Changes to an antibody Fv against ARAD1C25916p

The binder covers one face of a helix and the neighbouring strand on ARAD1C25916p, a protein from Saccharomycetales. This surface mixes exposed hydrophobic side chains with polar and charged ones. All structures and binding outcomes here are computed predictions, and none has been measured.

Target sequence: MTNDLQYQFSVTVPFETSRQANIALKSLDPDPELKPDQLNKVLSVKGNDLCATFSAVTDRTLRVGVNSFFDNLNLVVECMDQLDTVRG

Starting Fv: VH: EVQLLESGGGLVQPGGSLRLSCAASGFIGRLAELSWVRQAPGKGLEWVSTIIWAASFTYDAESVKGRFTISRDNSKNTLYLQMNSLRAEDTAVYYCAKRPNKFRGGEPGKYLDPWGQGTLVTVSS VL: QSALTQPRSVSGSPGQSVTISCTGTRSDDGLLDYVSWYQQHPGKAPKVIIYDVSKRPSGVPDRFSGSKSGNTASLTISGLQAEDEADYYCSAYIDFAWLFGGGTKVTVL

Structure prediction before any mutation:
């Protein structure tokens, strides 16, 4: 049962600045995983890049976690783009 | 609004290679999700491959994994499908299609709109 | 592995209603919670006509409606017209992958 998180995937999302990457980090990582024995997600910032590492019990659970991450990140990125337009 | 236009289809022999292009007009967005979907003559729709634009995250159908590669060129606003080791069963019209950026409730849509017009790939001796 | 089952064909006379079913193989996976429907005329690209089970995109006539009950989604075309003769596909999104039903040919008699 322990260490059943055998499916791992990492993704790097580039931003224009580290400030943008950190805003995305803060917006996306507010809550602990509800089922930590099934899915683990670790977010960090390296330079201008938001880095996400996922570990899951199955490939399907991994894809669900990665898909949710991109869906939520897309909302955050749209908010950043709107702020840039206003500054414009 | 985004418009998609496929090109690069044609006649190719089994074992050959072909690269399809999908030119986008309009803003793609850095996390846009785009897919290739194919349709064999007289048959239904079959998903082929998906990409998240800026992240270069890709996911391929098992039937094409290892043979097809989805990619993009941001400077040309163009999506590609590199097809290697082609087989007769790969004969189809290939469409590119996009999940909508905007979504009620804060999530991208769970449907494909727009679609390109398609480009025909024929794998035959 | 999930699959979406549609009838091969349905037919109706002008002015009648036809209903196309889309049945999943697993009732507990939420597959049909966001089903979409596509219309395809011969030689043309598919066009979304229903999304999120029952919502119509702008420009799609209100004679097209969608619903879901249990493990079956349905597309209903009321007031059937000649231009409704086409192939119809249901679809579900599975985290970067798209599942399509086998398609249903609608014939207007």
């Amino acid at each position: 049962m322990t260490n059943d998180l055998q499916y791992q995937f990492s993704v790097t999302v580039p931003f224009e600045t580290s400030r943008q990457a950190n805003i995305a980090l803060k917006s996306l990582d507010p809550d602990p995983e509800l089922k930590p024995d099934q899915l683990n997600k670790v977010l960090s910032v390296k330079g201008n890049d938001l880095c996400a590492t996922f570990s899951a019990v199955t490939d399907r659970t991994l894809r669900v976690g990665v898909n949710s991450f991109f869906d939520n990140l897309n909302l955050v990125v749209e908010c950043m783009d709107q702020l840039d337009t206003v500054r414009g | 609004e985004v418009q998609l236009l496929e090109s690069g289809g044609g006649l190719v022999q089994p074992g050959g290679s072909l690269r399809l292009s999908c030119a986008a007009s309009g803003f793609i967005g850095r996390l846009a999700e785009l897919s290739w979907v194919r349709q064999a003559p007289g048959k239904g729709l079959e998903w082929v491959s998906t990409i998240i634009w800026a992240a270069s995250f890709t996911y391929d159908a098992e039937s094409v994994k290892g043979r097809f590669t989805i990619s993009r060129d941001n400077s040309k606003n163009t999506l590609y499908l590199q097809m290697n080791s082609l087989r007769a069963e790969d004969t189809a019209v290939y469409y590119c299609a996009k999940r909508p950026n905007k979504f009620r409730g804060g999530e991208p849509g769970k449907y494909l709109d727009p679609w390109g017009q398609g480009t025909l790939v024929t794998v035959s001796s | 592995q999930s699959a979406l089952t549609q009838p091969r064909s349905v037919s109706g006379s002008p002015g009648q209603s036809v209903t196309i079913s889309c049945t999943g193989t697993r009732s507990d996976d939420g597959l049909l919670d966001y089903v979409s429907w596509y219309q395809q005329h011969p030689g043309k690209a598919p066009k979304v006509i229903i999304y999120d089970v029952s919502k119509r995109p702008s420009g799609v006539p209100d004679r097209f409606s969608g619903s879901k009950s249990g493990n079956t989604a349905s597309l209903t075309i009321s007031g059937l017209q000649a231009e409704d003769e086409a192939d119809y596909y249901c679809s579900a999104y599975i985290d970067f992958a798209w599942l399509f039903g086998g398609g249903t040919k609608v014939t207007v008699l």

Binder residues carry H: for the heavy chain or L: for the light chain, and residues without a prefix belong to the target. Numbering is sequential along each chain. Each step is made on the baseline, the best design so far.

Step 1, L:Y93V, gives a complex predicted to be less tight than that of the starting design. In CDR-L3, L:Y93 lies against N67 on the target helix and hydrogen-bonds to it. A valine side chain is shorter and cannot make that bond, which may explain the loss, though the variant cannot be placed reliably on the target. The baseline stays.

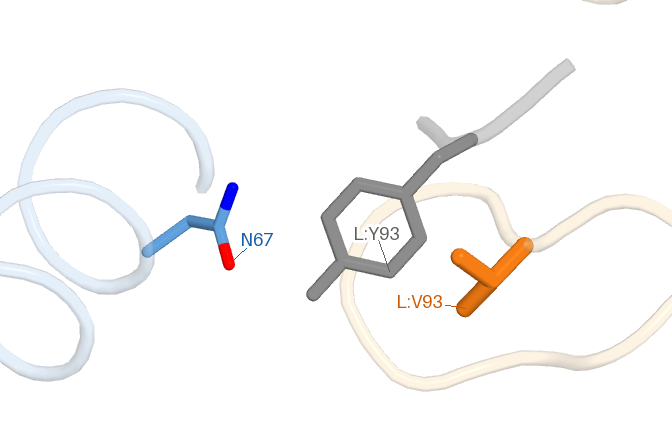
L:Y93V beside N67, with the old side chain in gray, the new one in orange and the target in blue. These views use one predicted model apiece and draw its polar contacts as dashes; the description keeps to bonds found in a majority of the models.

In step 2, H:I52V + L:F96V, predicted binding gets much worse. H:I52 in CDR-H2 and L:F96 in CDR-L3 both meet F70, and L:F96 also covers V66 and N67. Smaller side chains probably leave this largely hydrophobic patch poorly covered, but the new arrangement is uncertain and neither change can be blamed alone. Both are dropped.

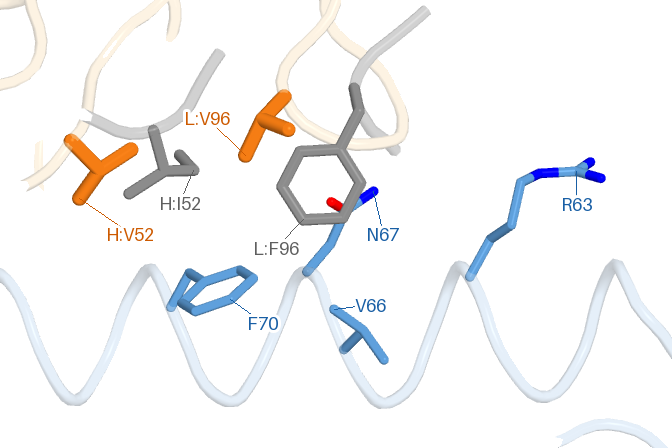
H:I52V + L:F96V with R63, V66, N67 and F70.

Step 3, L:Y93G + L:D95S, produces weaker predicted binding. L:D95 in CDR-L3 forms a salt bridge with R60 and a backbone hydrogen bond to R63, and rests against R63, V64 and N67. Serine removes its charge, while glycine removes the tyrosine's bond to N67 and may loosen the loop. No dependable structure shows which matters more, and the pair is discarded.

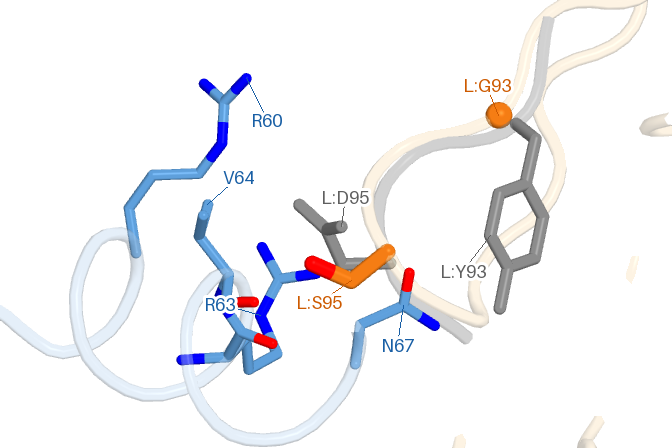
L:Y93G + L:D95S laid onto the earlier pose, with R60, R63, V64 and N67.

After step 4, H:L31W, predicted binding is far better than the baseline's. The CDR-H1 leucine touches only the helix, at L73, N74 and V77. Tryptophan keeps L73 and reaches F70 as well as V11, V13 and P14 on the strand, so its broad ring probably helps by spanning the hydrophobic surface between helix and strand. Elsewhere, L:D95 gains a hydrogen bond to N67, H:F57 and L:F96 leave F70, and L:I94 loses its backbone bond to R63. This variant becomes the baseline.

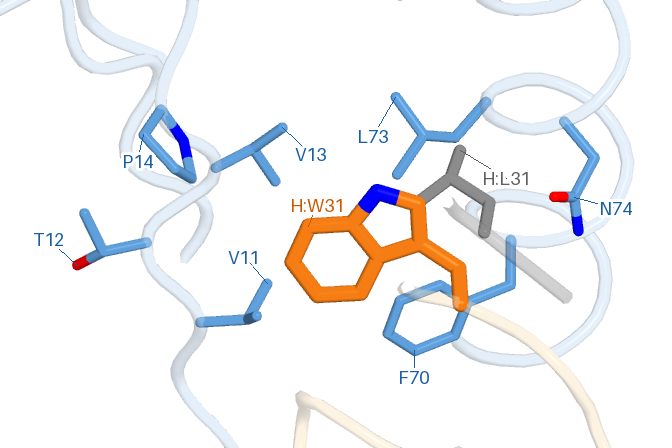
H:L31W with V11, V13, P14, F70, L73 and N74.

With step 5, H:F57Y, the binder is expected to hold the target about as before. Either ring at this CDR-H2 position sits against F9 and V66, and the added hydroxyl finds no bonding partner on the target. The baseline keeps phenylalanine.

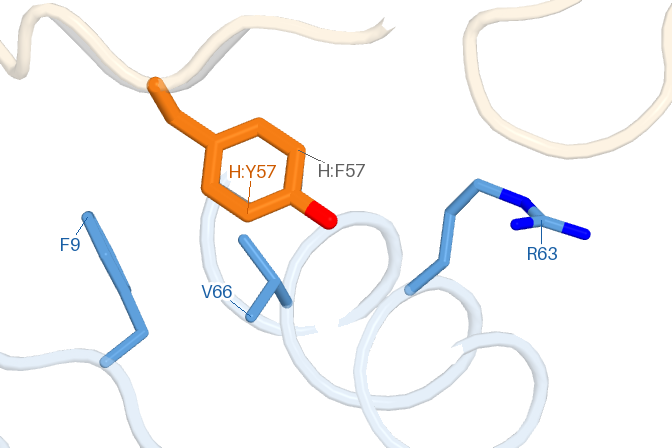
H:F57Y with F9, R63 and V66.

The step 6 variant, H:R30Y + H:P108R, is predicted to bind much more weakly. In CDR-H1, H:R30 leans on P14, which tyrosine only grazes. In CDR-H3, arginine turns the proline's contact with D71 into a salt bridge, and L:I94 also regains its backbone bond to R63. These contacts do not explain so large a loss. Neither change is kept.

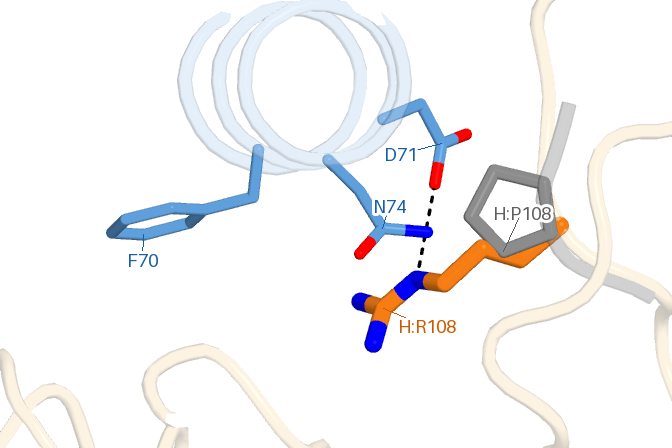
H:P108R with F70, D71 and N74.

Step 7, H:R104N, gives a complex computed to be far less tight than the baseline's. H:R104 in CDR-H3 has no lasting contact with the target, and the variant has no reliable placement, so contacts offer no explanation. The arginine might support the loop's shape or charge balance, and it stays.

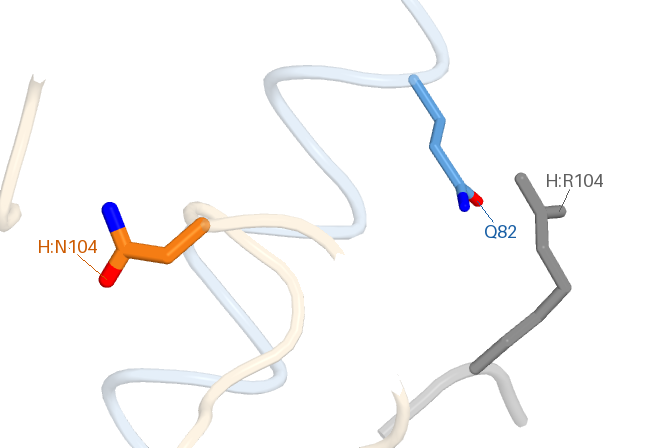
H:R104N laid onto the earlier pose, with Q82.

In step 8, H:F57L, modelled binding gets much worse. Leucine is hydrophobic but lacks the flat ring that meets F9 and V66. Since tyrosine is tolerated, this patch seems to need an aromatic partner, although where the leucine would sit is unclear. The change is dropped.

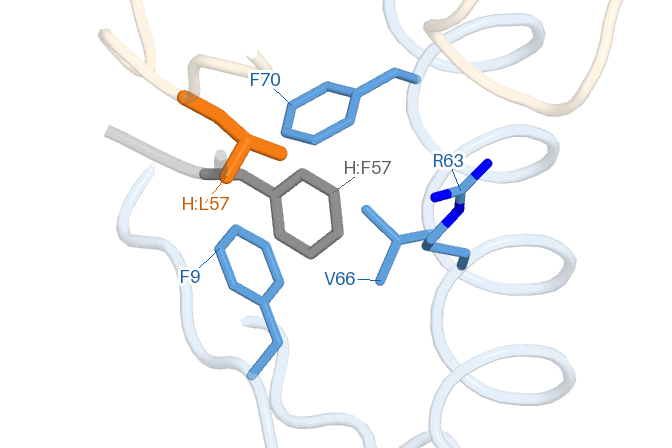
H:F57L with F9, R63, V66 and F70.

Step 9, L:Y93F, produces far weaker predicted binding. Phenylalanine keeps the ring and removes only the hydroxyl, which points to the hydrogen bond with N67 as the tyrosine's key contribution. No trustworthy model of the new complex confirms this. Tyrosine stays.

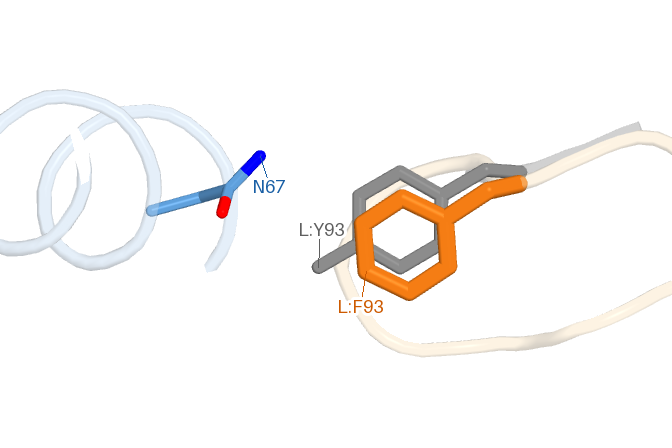
L:Y93F laid onto the earlier pose, with N67.

After step 10, H:F103I + H:P108L, computed binding is better than the baseline's. In CDR-H3, H:F103 has no steady partner, whereas isoleucine brushes E78. Leucine extends the proline's contact with D71 to N74 and L75. Fuller coverage of the helix plausibly helps, though the credit cannot be divided. New hydrogen bonds involving backbone join H:R30 to P14 and H:W31 to N74. Against that, L:D95 loses its bond to N67, and H:E33 comes near the similarly charged D71. Both changes enter the baseline.

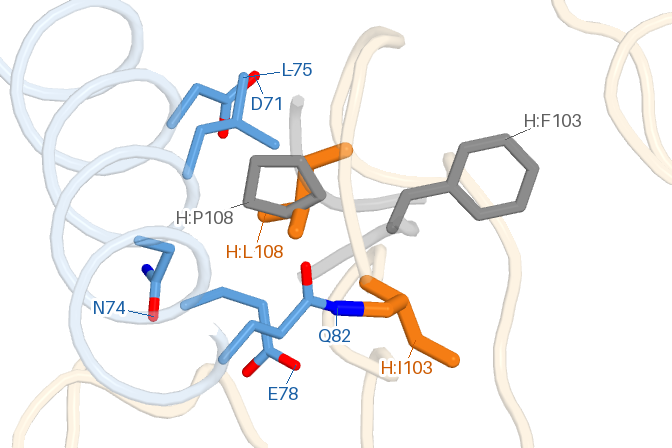
H:F103I + H:P108L with D71, N74, L75 and E78, the old binder laid onto the new pose.

With step 11, H:F57Y + L:D95E, the binder is expected to bind more strongly. Tyrosine keeps F9 and V66 but gives up the contact that H:F57 has with R63 in this baseline. Glutamate touches V64 and N67 just as aspartate does, so the contacts do not explain the gain. The neutral result of step 5 hints that the longer acidic side chain contributes, but that step used a different baseline. Both changes are carried forward.

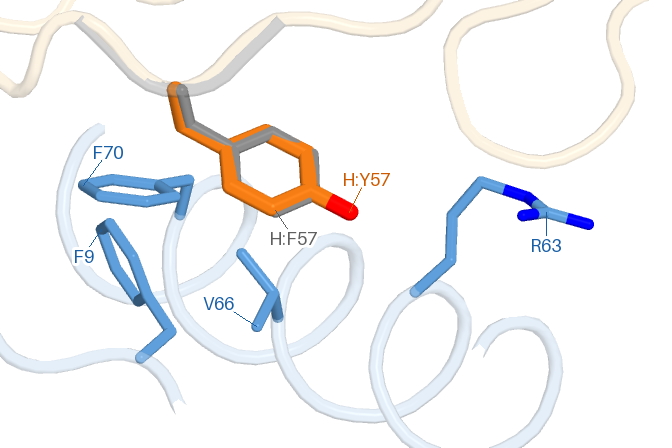
H:F57Y with F9, R63, V66 and F70.

The step 12 variant, H:Y59R + H:R99H, is predicted to bind far more weakly. H:Y59 in CDR-H2 lies along R63 and hydrogen-bonds to it, while H:R99 in CDR-H3 forms a salt bridge with D71. Arginine could repel R63, and the shorter, mostly neutral histidine would probably lose the bridge. The variant's position is unresolved, so either or both may be responsible. The baseline stands.

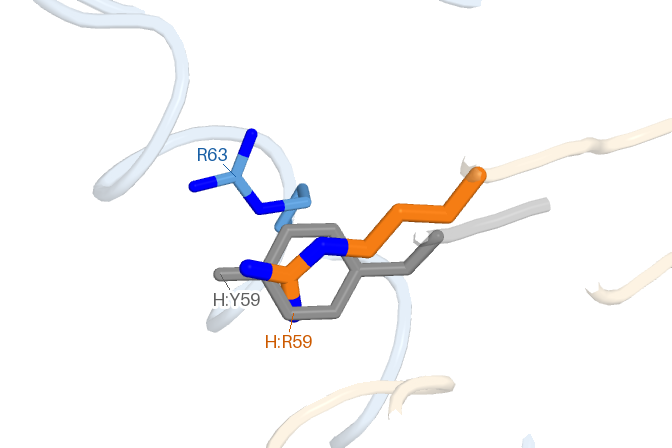
H:Y59R with R63.

Step 13, H:A55M + L:F96D, gives a complex modelled as much less tight. H:A55 in CDR-H2 sits against F70, where methionine may be too bulky. Aspartate replaces the ring covering R63, V66 and N67 with a small charged group that is costly to bury. Both readings are tentative without a reliable structure, and neither change is kept.

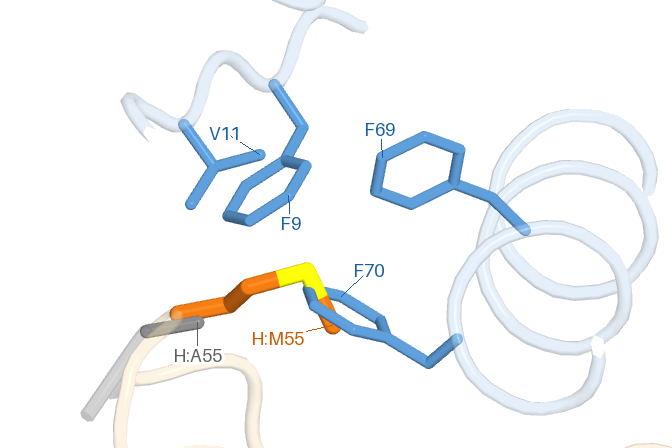
H:A55M laid onto the earlier pose, with F9, V11, F69 and F70.

In step 14, H:E107L + L:Y93W, predicted binding gets far worse. H:E107 in CDR-H3 only skims L75, while leucine settles against D71 and L75. Tryptophan still touches N67 but lacks the tyrosine's hydrogen bond. Elsewhere, H:Y59 gains a hydrogen bond to D59, and backbone bonds link H:G106 to N74 and L:I94 to R63. However, H:R30 loses P14, and H:W31 loses V11 and P14. The losses at N67 and along the strand may outweigh the additions. The pair is dropped.

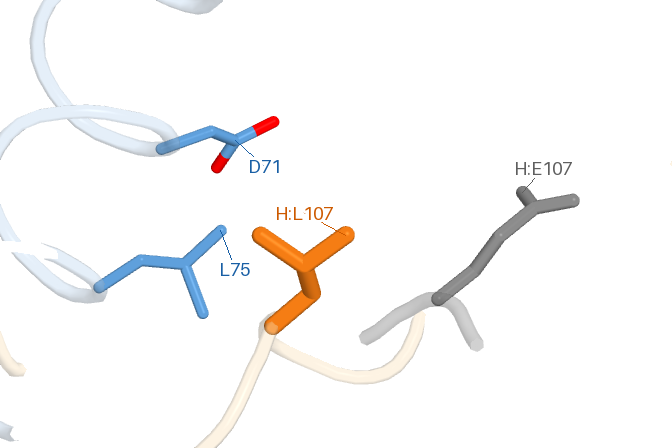
H:E107L with D71 and L75, the old binder laid onto the new pose.

Step 15, H:Y57W, leaves predicted binding essentially unaltered. Tryptophan keeps F9 and V66 and adds L62 and R63, and L:E95 also reaches R63. The position appears to accept aromatic rings of different sizes without rewarding the extra contact. The baseline keeps tyrosine.

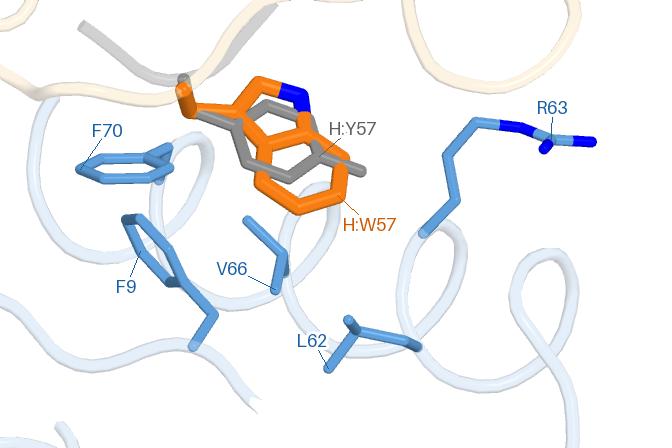
H:Y57W with F9, L62, R63, V66 and F70.

After step 16, L:E95W, predicted binding is worse than the baseline's. Tryptophan retains V64 and N67, adds R60 and R63, and makes a backbone hydrogen bond to R63, while H:R30 loses P14. A negative charge near these target arginines may be worth more than added bulk, even though the glutamate shows no salt bridge. Glutamate stays.

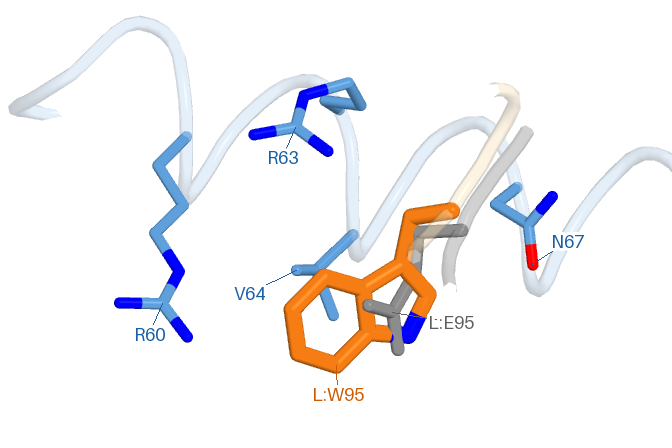
L:E95W with R60, R63, V64 and N67.

The best design is the one from step 11, carrying H:L31W + H:F57Y + H:F103I + H:P108L + L:D95E. It is predicted to bind far better than the starting Fv, and its interface is modelled with confidence.

Final Fv: VH: EVQLLESGGGLVQPGGSLRLSCAASGFIGRWAELSWVRQAPGKGLEWVSTIIWAASYTYDAESVKGRFTISRDNSKNTLYLQMNSLRAEDTAVYYCAKRPNKIRGGELGKYLDPWGQGTLVTVSS VL: QSALTQPRSVSGSPGQSVTISCTGTRSDDGLLDYVSWYQQHPGKAPKVIIYDVSKRPSGVPDRFSGSKSGNTASLTISGLQAEDEADYYCSAYIEFAWLFGGGTKVTVL

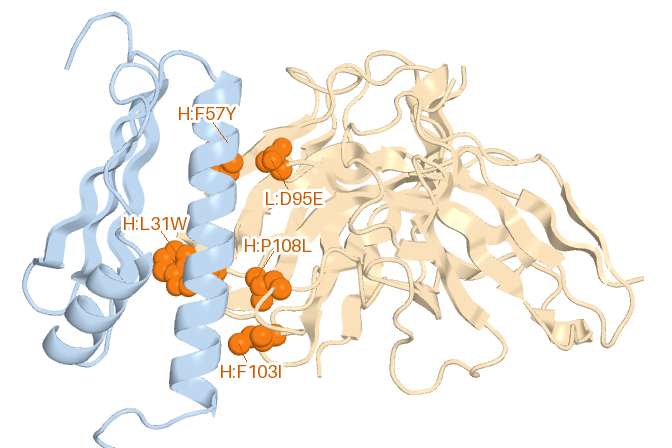
The final complex, with the target in pale blue, the binder in pale orange and the side chains that differ from the start as orange spheres.

The predictions favor a binder that spans helix and strand, with tryptophan at H:31 giving the clearest gain. They favor an aromatic ring at H:57 against F9 and V66, and the aliphatic pair H:I103 and H:L108 along D71, N74, L75 and E78. On the polar side, they favor tyrosine at L:93 for its hydrogen bond to N67, and an acidic residue at L:95. Paired changes also suggest keeping H:I52 and H:A55 against F70, L:F96 over V66, H:R30 beside P14, H:Y59 on R63 and H:R99 opposite D71.

The changes to avoid, as modelled, are replacing L:Y93, removing the ring at H:57, putting tryptophan at L:95, and shrinking or charging the hydrophobic side chains around V66 and F70. H:R104 is worth keeping despite its lack of steady contact, and extra contacts alone do not ensure better predicted binding.